Researcher: A phenylalanine on one of the target's helices sits in the middle of this site, with the binder's third helix lying against it. The target is the putative oxidoreductase DltE from Bacteroidota, possibly just one domain of it.

Its sequence is: MINVTSGLAFVPYTKVPVYSATKAFFHSFTLSLQYLLQSKNIEVIEIIPPALNTDLGGKGLHDAAPPVSDFIQAIFNQLQAGKTELTFSFSEVLVKANPEELKSAFQRLNPS

The starting minibinder, 72 residues long, is: MSRKERLKSLLILSLSQIYDFLLASNGGDDDETGEAAEKAGSARDALRNADDDNLEEALKKALEVLIKSEPF

In silico complex, binder last:
Amino acid sequence: MINVTSGLAFVPYTKVPVYSATKAFFHSFTLSLQYLLQSKNIEVIEIIPPALNTDLGGKGLHDAAPPVSDFIQAIFNQLQAGKTELTFSFSEVLVKANPEELKSAFQRLNPS
Amino acid sequence: MSRKERLKSLLILSLSQIYDFLLASNGGDDDETGEAAEKAGSARDALRNADDDNLEEALKKALEVLIKSEPF
């Protein structure tokens, strides 16, 4: 099972609050599935993309994102290494962030 | 089973679930949903038919389609 979540699970974007909440739900649910399905030898892999707007479409919304080829190569290397939480670029920073760092990231993503 | 063979099985399963979900959700009425279902099905079928020489490329393509096809 491969679940694609988002950095928005960790730091919501207030212009898309329902979408951000959906990603937080899916991340939390994925953690439970990893635990519950381990006893059945079912591997649950989470991919956490850094791009905040990949699902919103539109020109210019993807211009700040890393090249898709770099992201795919990084995820593929982590899959081959047997990792089950796959990150790249800023999503790696968010997954490792402590609560104070997440508050700072929230303020940067949602400026006054 | 090698890691690449396990990844092949995982990606085929994930793309099949997306394909089935999109077909059930749309009932055939929405061109965008139909196009997304075709992309997922085509990537799955290409991965099923990949030989050892092109397996890695097929895995990377399937992964790209999976990530871009997510309804989230």

How do they meet?

Modeller: Every structure and outcome here is a computed prediction, untested by experiment. That phenylalanine is the target's Phe76, which forms a hydrophobic patch with Ile72, Ile75 and Leu79 under the binder's Leu63. The binder's first helix reaches the target's Ile2, Leu79 and Gln80, and its closing loop meets the target's Val4 and Lys23.

Researcher: What does S14K do in the first helix?

Modeller: It is predicted to strengthen binding. The binder's Ser14 only grazes the target's Ile2, whereas lysine hydrogen-bonds to the backbone of that strand residue, probably thanks to its longer reach. The binder's Glu70 also gains a salt bridge to the target's Lys23. This candidate becomes the working design, the base for further edits and comparisons.

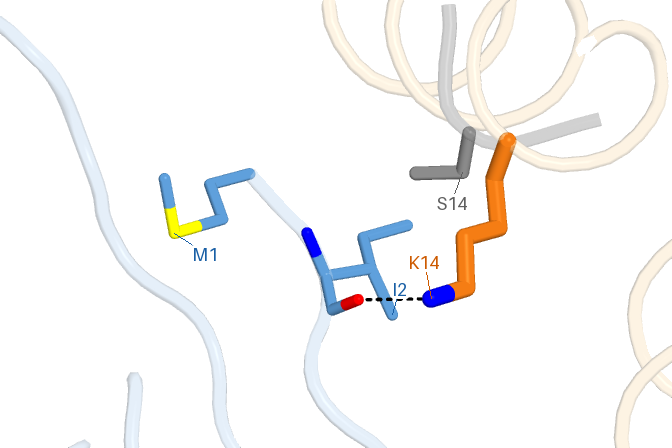
S14K beside the target's Met1 and Ile2, with the old side chain gray, the new one orange and target residues blue. Here and below, any dashes link polar atoms that lie close in one sampled model; the text counts only contacts that most of the models share.

Researcher: And L59T, in the third helix?

Modeller: It ranks about the same, so leucine stays. Both side chains rest against the target's Phe76, suggesting that a smaller, more polar residue can supply this contact.

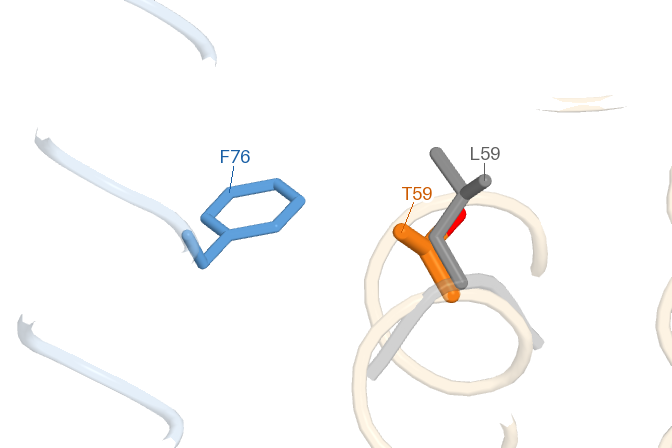
L59T beside the target's Phe76.

Researcher: What about R3G in the first helix with E64Y in the third?

Modeller: The pair is expected to hurt and is dropped. The binder's Arg3 forms a salt bridge with the target's Glu43, hydrogen-bonds to the backbone of Leu79 and lies against Gln80. Glycine keeps only a faint touch on Gln80. Tyrosine retains glutamate's contact with the target's Ile72 and adds Val68, but the binder's Ile67 loses the target's Val4 and Ile47. Removing arginine is a plausible cause, though the edits aren't separated.

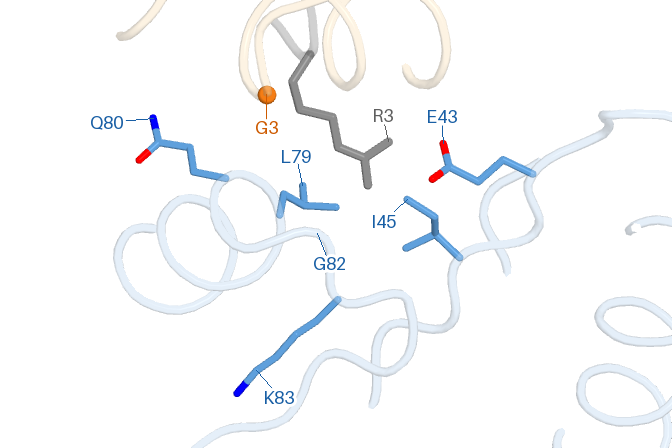
R3G with the target's Glu43, Leu79 and Gln80.

Researcher: How do E56M and E64D fare, both in the third helix?

Modeller: They rank far worse and are discarded. The original glutamates touch the target's Phe76 and Ile72, respectively. This candidate can't be placed reliably on the target, so there are no new contacts to explain the drop.

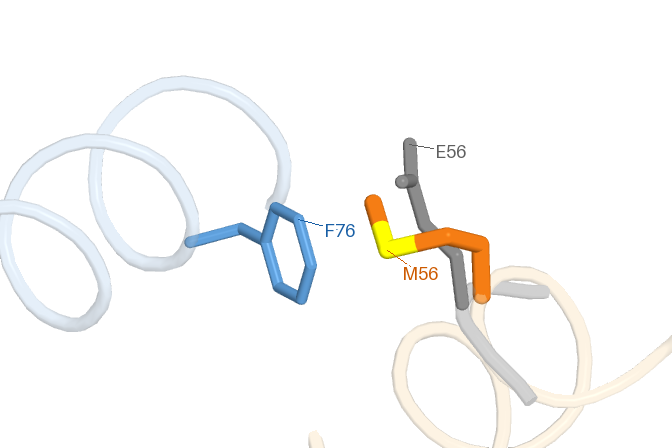
E56M near the target's Phe76, with the candidate laid onto the earlier design's pose.

Researcher: What happens with E70P in the closing loop?

Modeller: Predicted binding hardly changes, and glutamate stays. Proline gives up the packing on the target's Val4 and the salt bridge to Lys23, so that bridge appears dispensable.

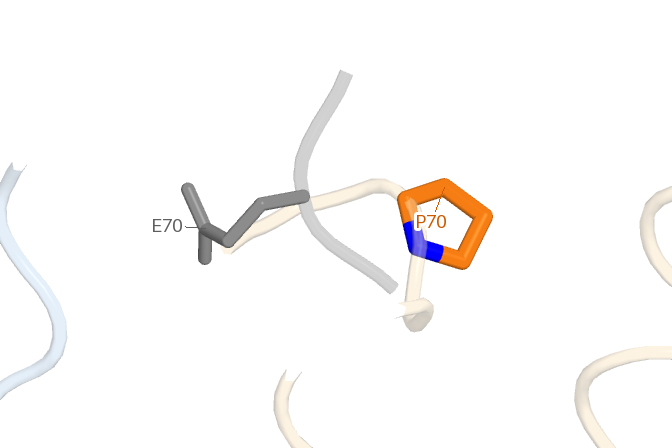
E70P, with the old binder laid onto the new pose.

Researcher: And L66M, late in the third helix?

Modeller: It is computed to be neutral and isn't kept. Leucine touches the target's Val4, and the longer methionine also reaches Ile2, without evident benefit.

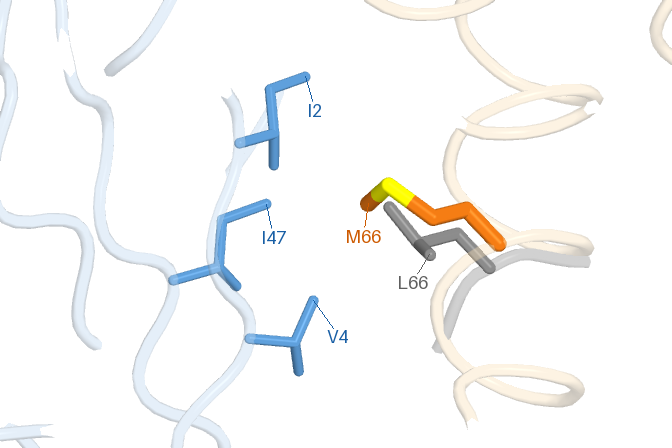
L66M with the target's Ile2, Val4 and Ile47.

Researcher: What about L66I together with S69V in that helix?

Modeller: That candidate is a better predicted binder, and both edits join the working design. The contacts don't clearly say why. Isoleucine touches the target's Val4 less than leucine does, and neither serine nor valine at binder position 69 has a lasting target contact. Elsewhere, the binder's Lys14 gains packing on the target's Ile2, and the backbone of the binder's Phe72 hydrogen-bonds to the target's Lys23, while the salt bridge to Lys23 disappears. Neither edit can take the credit alone.

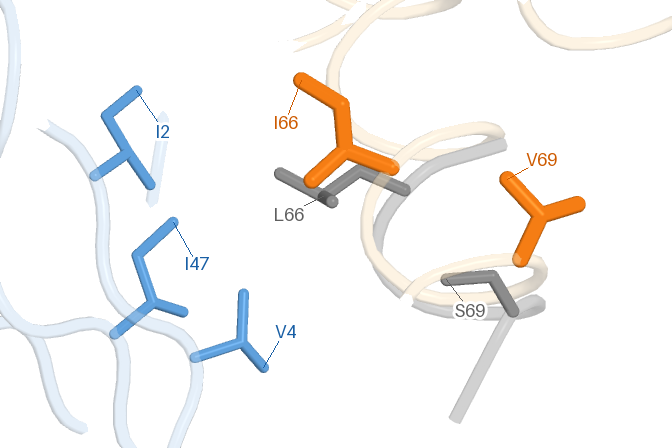
L66I and S69V with the target's Ile2, Val4 and Ile47.

Researcher: Does reversing a charge with E64R matter?

Modeller: The ranking is essentially level, so glutamate remains. Either residue lies against the target's Val68 and Ile72, probably through the carbon stretch of its side chain, whatever the charge at the tip.

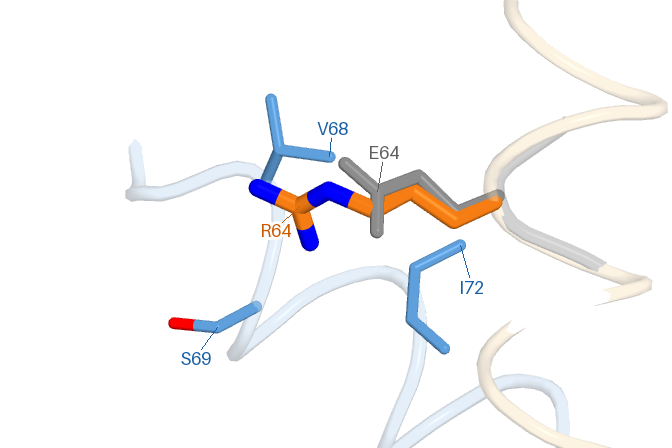
E64R with the target's Val68, Ser69 and Ile72.

Researcher: What does R3L do?

Modeller: It is predicted to weaken binding greatly and is rejected. Leucine sits against the target's Leu79 and Gln80 but cannot make arginine's salt bridge to Glu43 or its backbone hydrogen bond. The binder's Leu63 also loses the target's Phe76, and the binder's Ile67 loses the target's Val4. As a lone edit, it suggests that arginine's polar bonds help seat the whole binder.

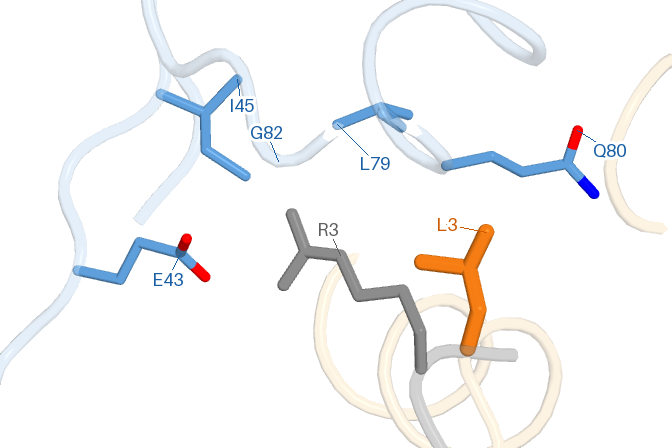
R3L with the target's Glu43, Leu79 and Gln80.

Researcher: And F72L, at the binder's last residue?

Modeller: It is expected to make little difference and isn't adopted. Leucine loses the ring's packing on the target's Thr22 and Phe26. The hydrogen bond to the target's Lys23 survives, as it comes from the binder's backbone.

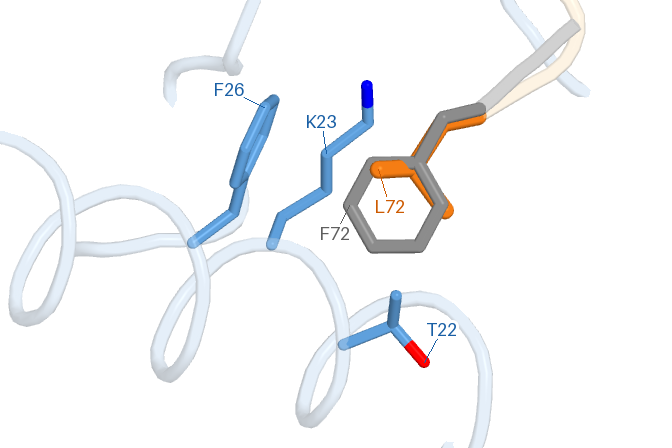
F72L with the target's Thr22, Lys23 and Phe26.

Researcher: What about a polar residue there, F72Q?

Modeller: That also ties with the working design, which keeps phenylalanine. Glutamine trades the old contacts for packing and a hydrogen bond with the target's Tyr19. This end of the binder seems to accept quite different chemistry.

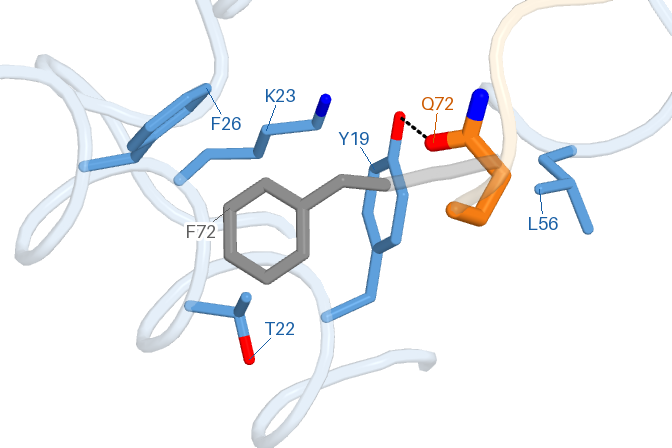
F72Q with the target's Tyr19, Thr22, Lys23 and Phe26.

Researcher: How does E56D do in the third helix?

Modeller: It is a comparable predicted binder and is set aside. Aspartate keeps the charge and, although shorter than glutamate, still reaches the target's Phe76.

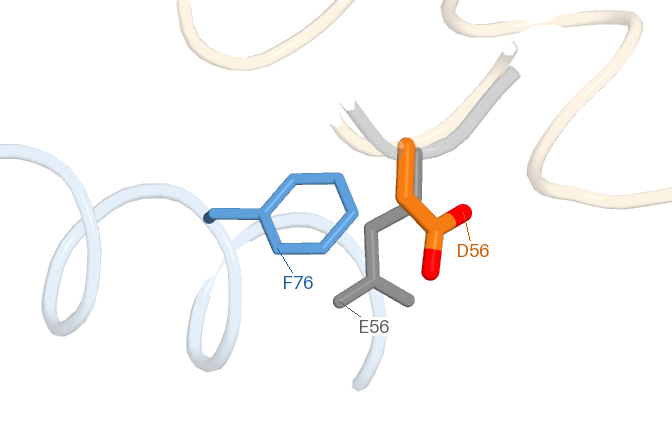
E56D beside the target's Phe76.

Researcher: And I12L in the first helix?

Modeller: No real change is predicted, so isoleucine stays. Neither side chain engages the target consistently, which may be why the swap is tolerated.

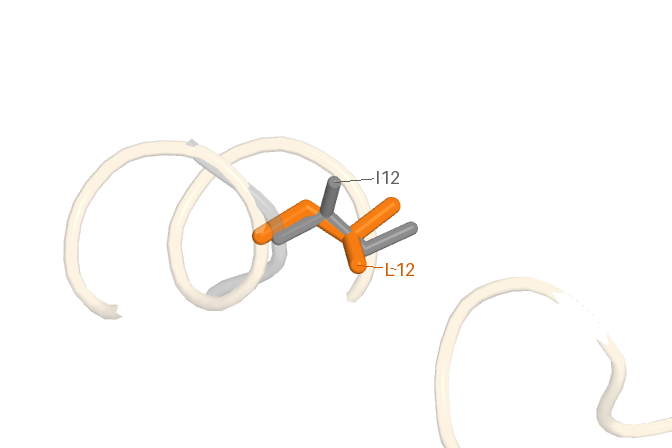
I12L in the binder.

Researcher: What comes of K4Y with L10V in the same helix?

Modeller: The pair is computed to be strongly unfavorable and isn't carried forward. The binder's Lys4 only brushes the target's Phe76 and Gln80, while tyrosine packs against both and hydrogen-bonds to Gln80. Valine keeps leucine's contact with the target's Ile2 and adds Met1. However, the binder's Arg3, Leu63 and Ile67 lose their packing on the target's Gln80, Ile72 and Val4, respectively. The local gains may come at the expense of the wider fit, and either edit could be responsible.

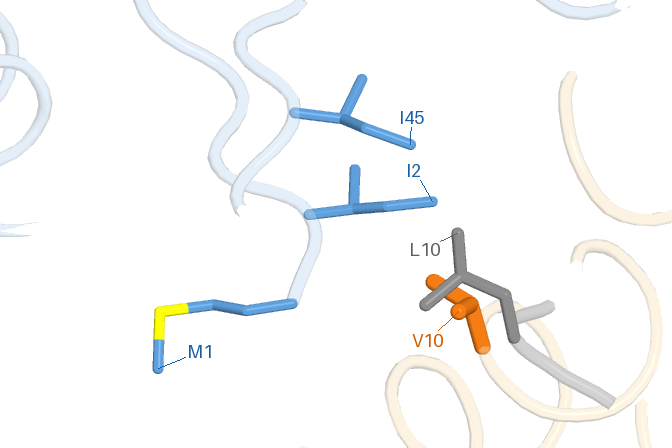
L10V with the target's Met1, Ile2 and Ile45.

Researcher: What about K60R and L63R in the third helix?

Modeller: This is a far poorer predicted binder, and the working design stands. The binder's Lys60 lies across the target's Ile72 and Phe76 and hydrogen-bonds to Gln73, while the binder's Leu63 occupies the hydrophobic patch. With the arginines, no trustworthy arrangement of the complex emerges. Putting a charge into that patch is the likelier problem, although neither edit appears alone.

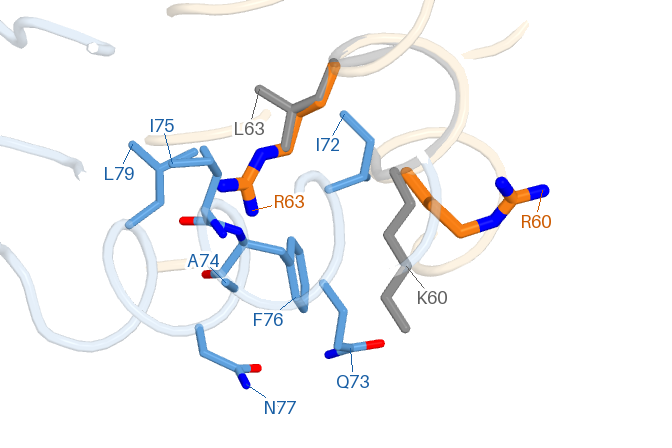
L63R and K60R near the target's Ile72, Gln73, Ile75, Phe76 and Leu79, with the candidate laid onto the earlier design's pose.

Researcher: And L7V with L10Y in the first helix?

Modeller: They are expected to hurt a great deal, so both leucines stay. Valine still meets the target's Leu79. Tyrosine keeps the contact with the target's Ile2, adds Ile45 and Glu43, and hydrogen-bonds to Glu43. These contacts don't explain the loss, but they show that touching more of the target needn't improve a prediction.

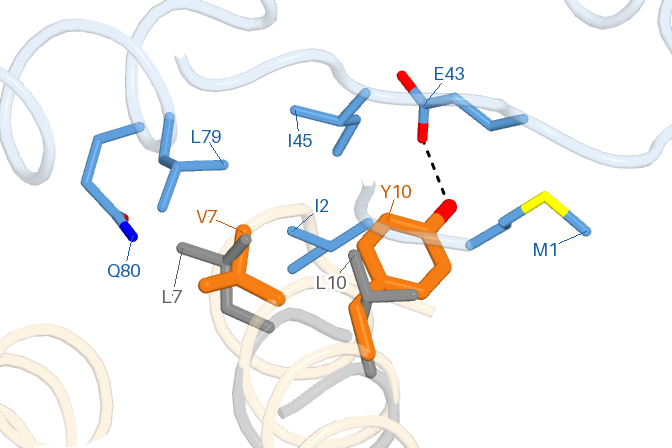
L10Y and L7V with the target's Ile2, Glu43, Ile45 and Leu79.

Researcher: What does K68M do, near the end of the third helix?

Modeller: It leaves the ranking about where it is and isn't kept. The binder's Lys68 only skims the target's Val68, and methionine makes no stable contact, so there seems little to lose.

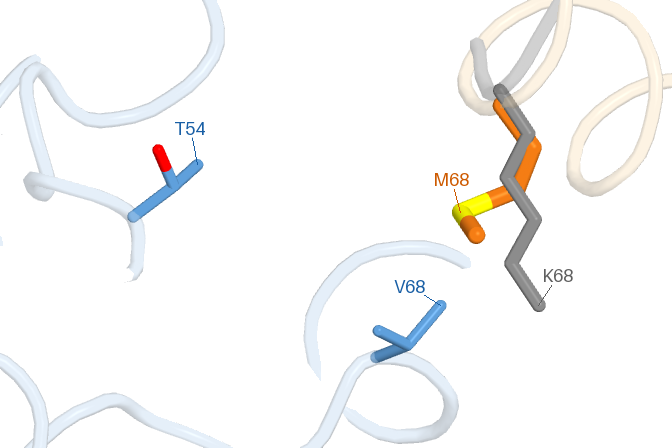
K68M with the target's Thr54 and Val68.

Researcher: How about L7I?

Modeller: It is computed to be favorable and enters the working design. Isoleucine keeps leucine's contact with the target's Leu79 and adds Gln80. The two side chains are equal in size and both hydrophobic, so the different branching probably suits this end of the target's helix.

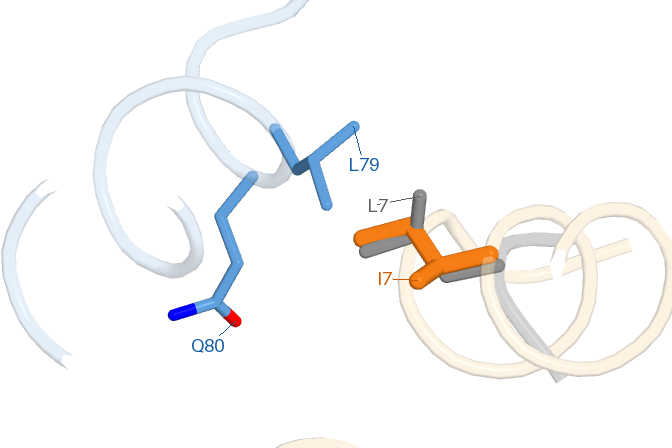
L7I with the target's Leu79 and Gln80.

Researcher: And L11S, a turn further along?

Modeller: It ranks worse, and leucine is retained. Both residues make only glancing contact with the target's Ile2. Yet the binder's Leu63 loses the target's Ile75, and the binder's Ile67 shifts from the target's Val4 to Ile47. Leucine may support the packing of the binder's own helices in a way that small, polar serine cannot.

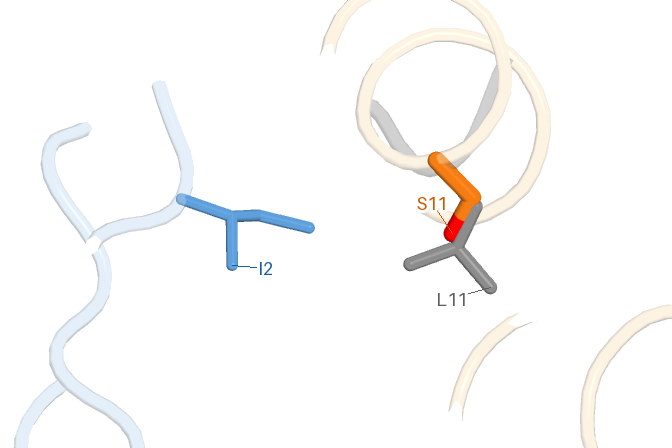
L11S beside the target's Ile2.

Researcher: Which design comes out best overall?

Modeller: The one carrying L7I, S14K, L66I and S69V, which ranks far better than the start and has a confidently predicted interface.

Its sequence is: MSRKERIKSLLILKLSQIYDFLLASNGGDDDETGEAAEKAGSARDALRNADDDNLEEALKKALEVIIKVEPF

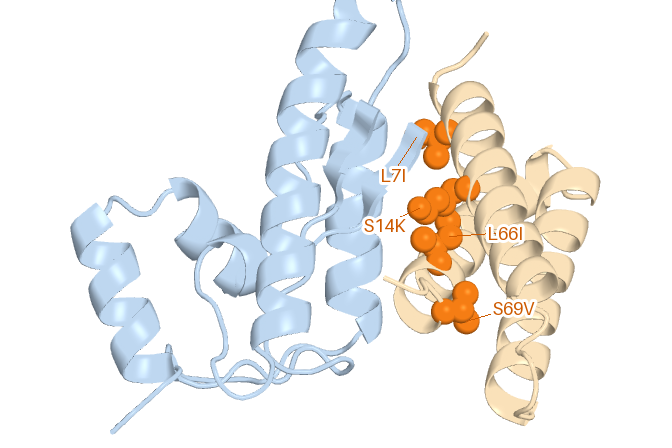
The final complex, with the target pale blue, the binder pale orange and side chains that differ from the start as orange spheres.

Researcher: So what does this target want from a binder?

Modeller: The predictions favor a hydrophobic center with polar anchors at its edge. In the center, the binder's Leu63 covers the target's Ile72, Ile75, Phe76 and Leu79, with the binder's Lys60 alongside. The binder's Ile67 meets the target's Val4 and Phe71, and several poorer candidates lose that Val4 contact.

In the first helix, they favor arginine at position 3 for the target's Glu43 and Leu79 backbone, isoleucine at 7 for Leu79 and Gln80, and lysine at 14 for the Ile2 backbone. The binder's Ile66 and Val69 are favored as a pair, while its positions 12, 56, 59, 64, 68, 70 and 72 tolerate the single edits seen here.

The predictions argue against removing the binder's Arg3 or putting serine at its position 11. With less certainty, because those edits come in pairs, they also disfavor a charge at binder position 63, replacing the binder's Leu10, and combining E56M with E64D.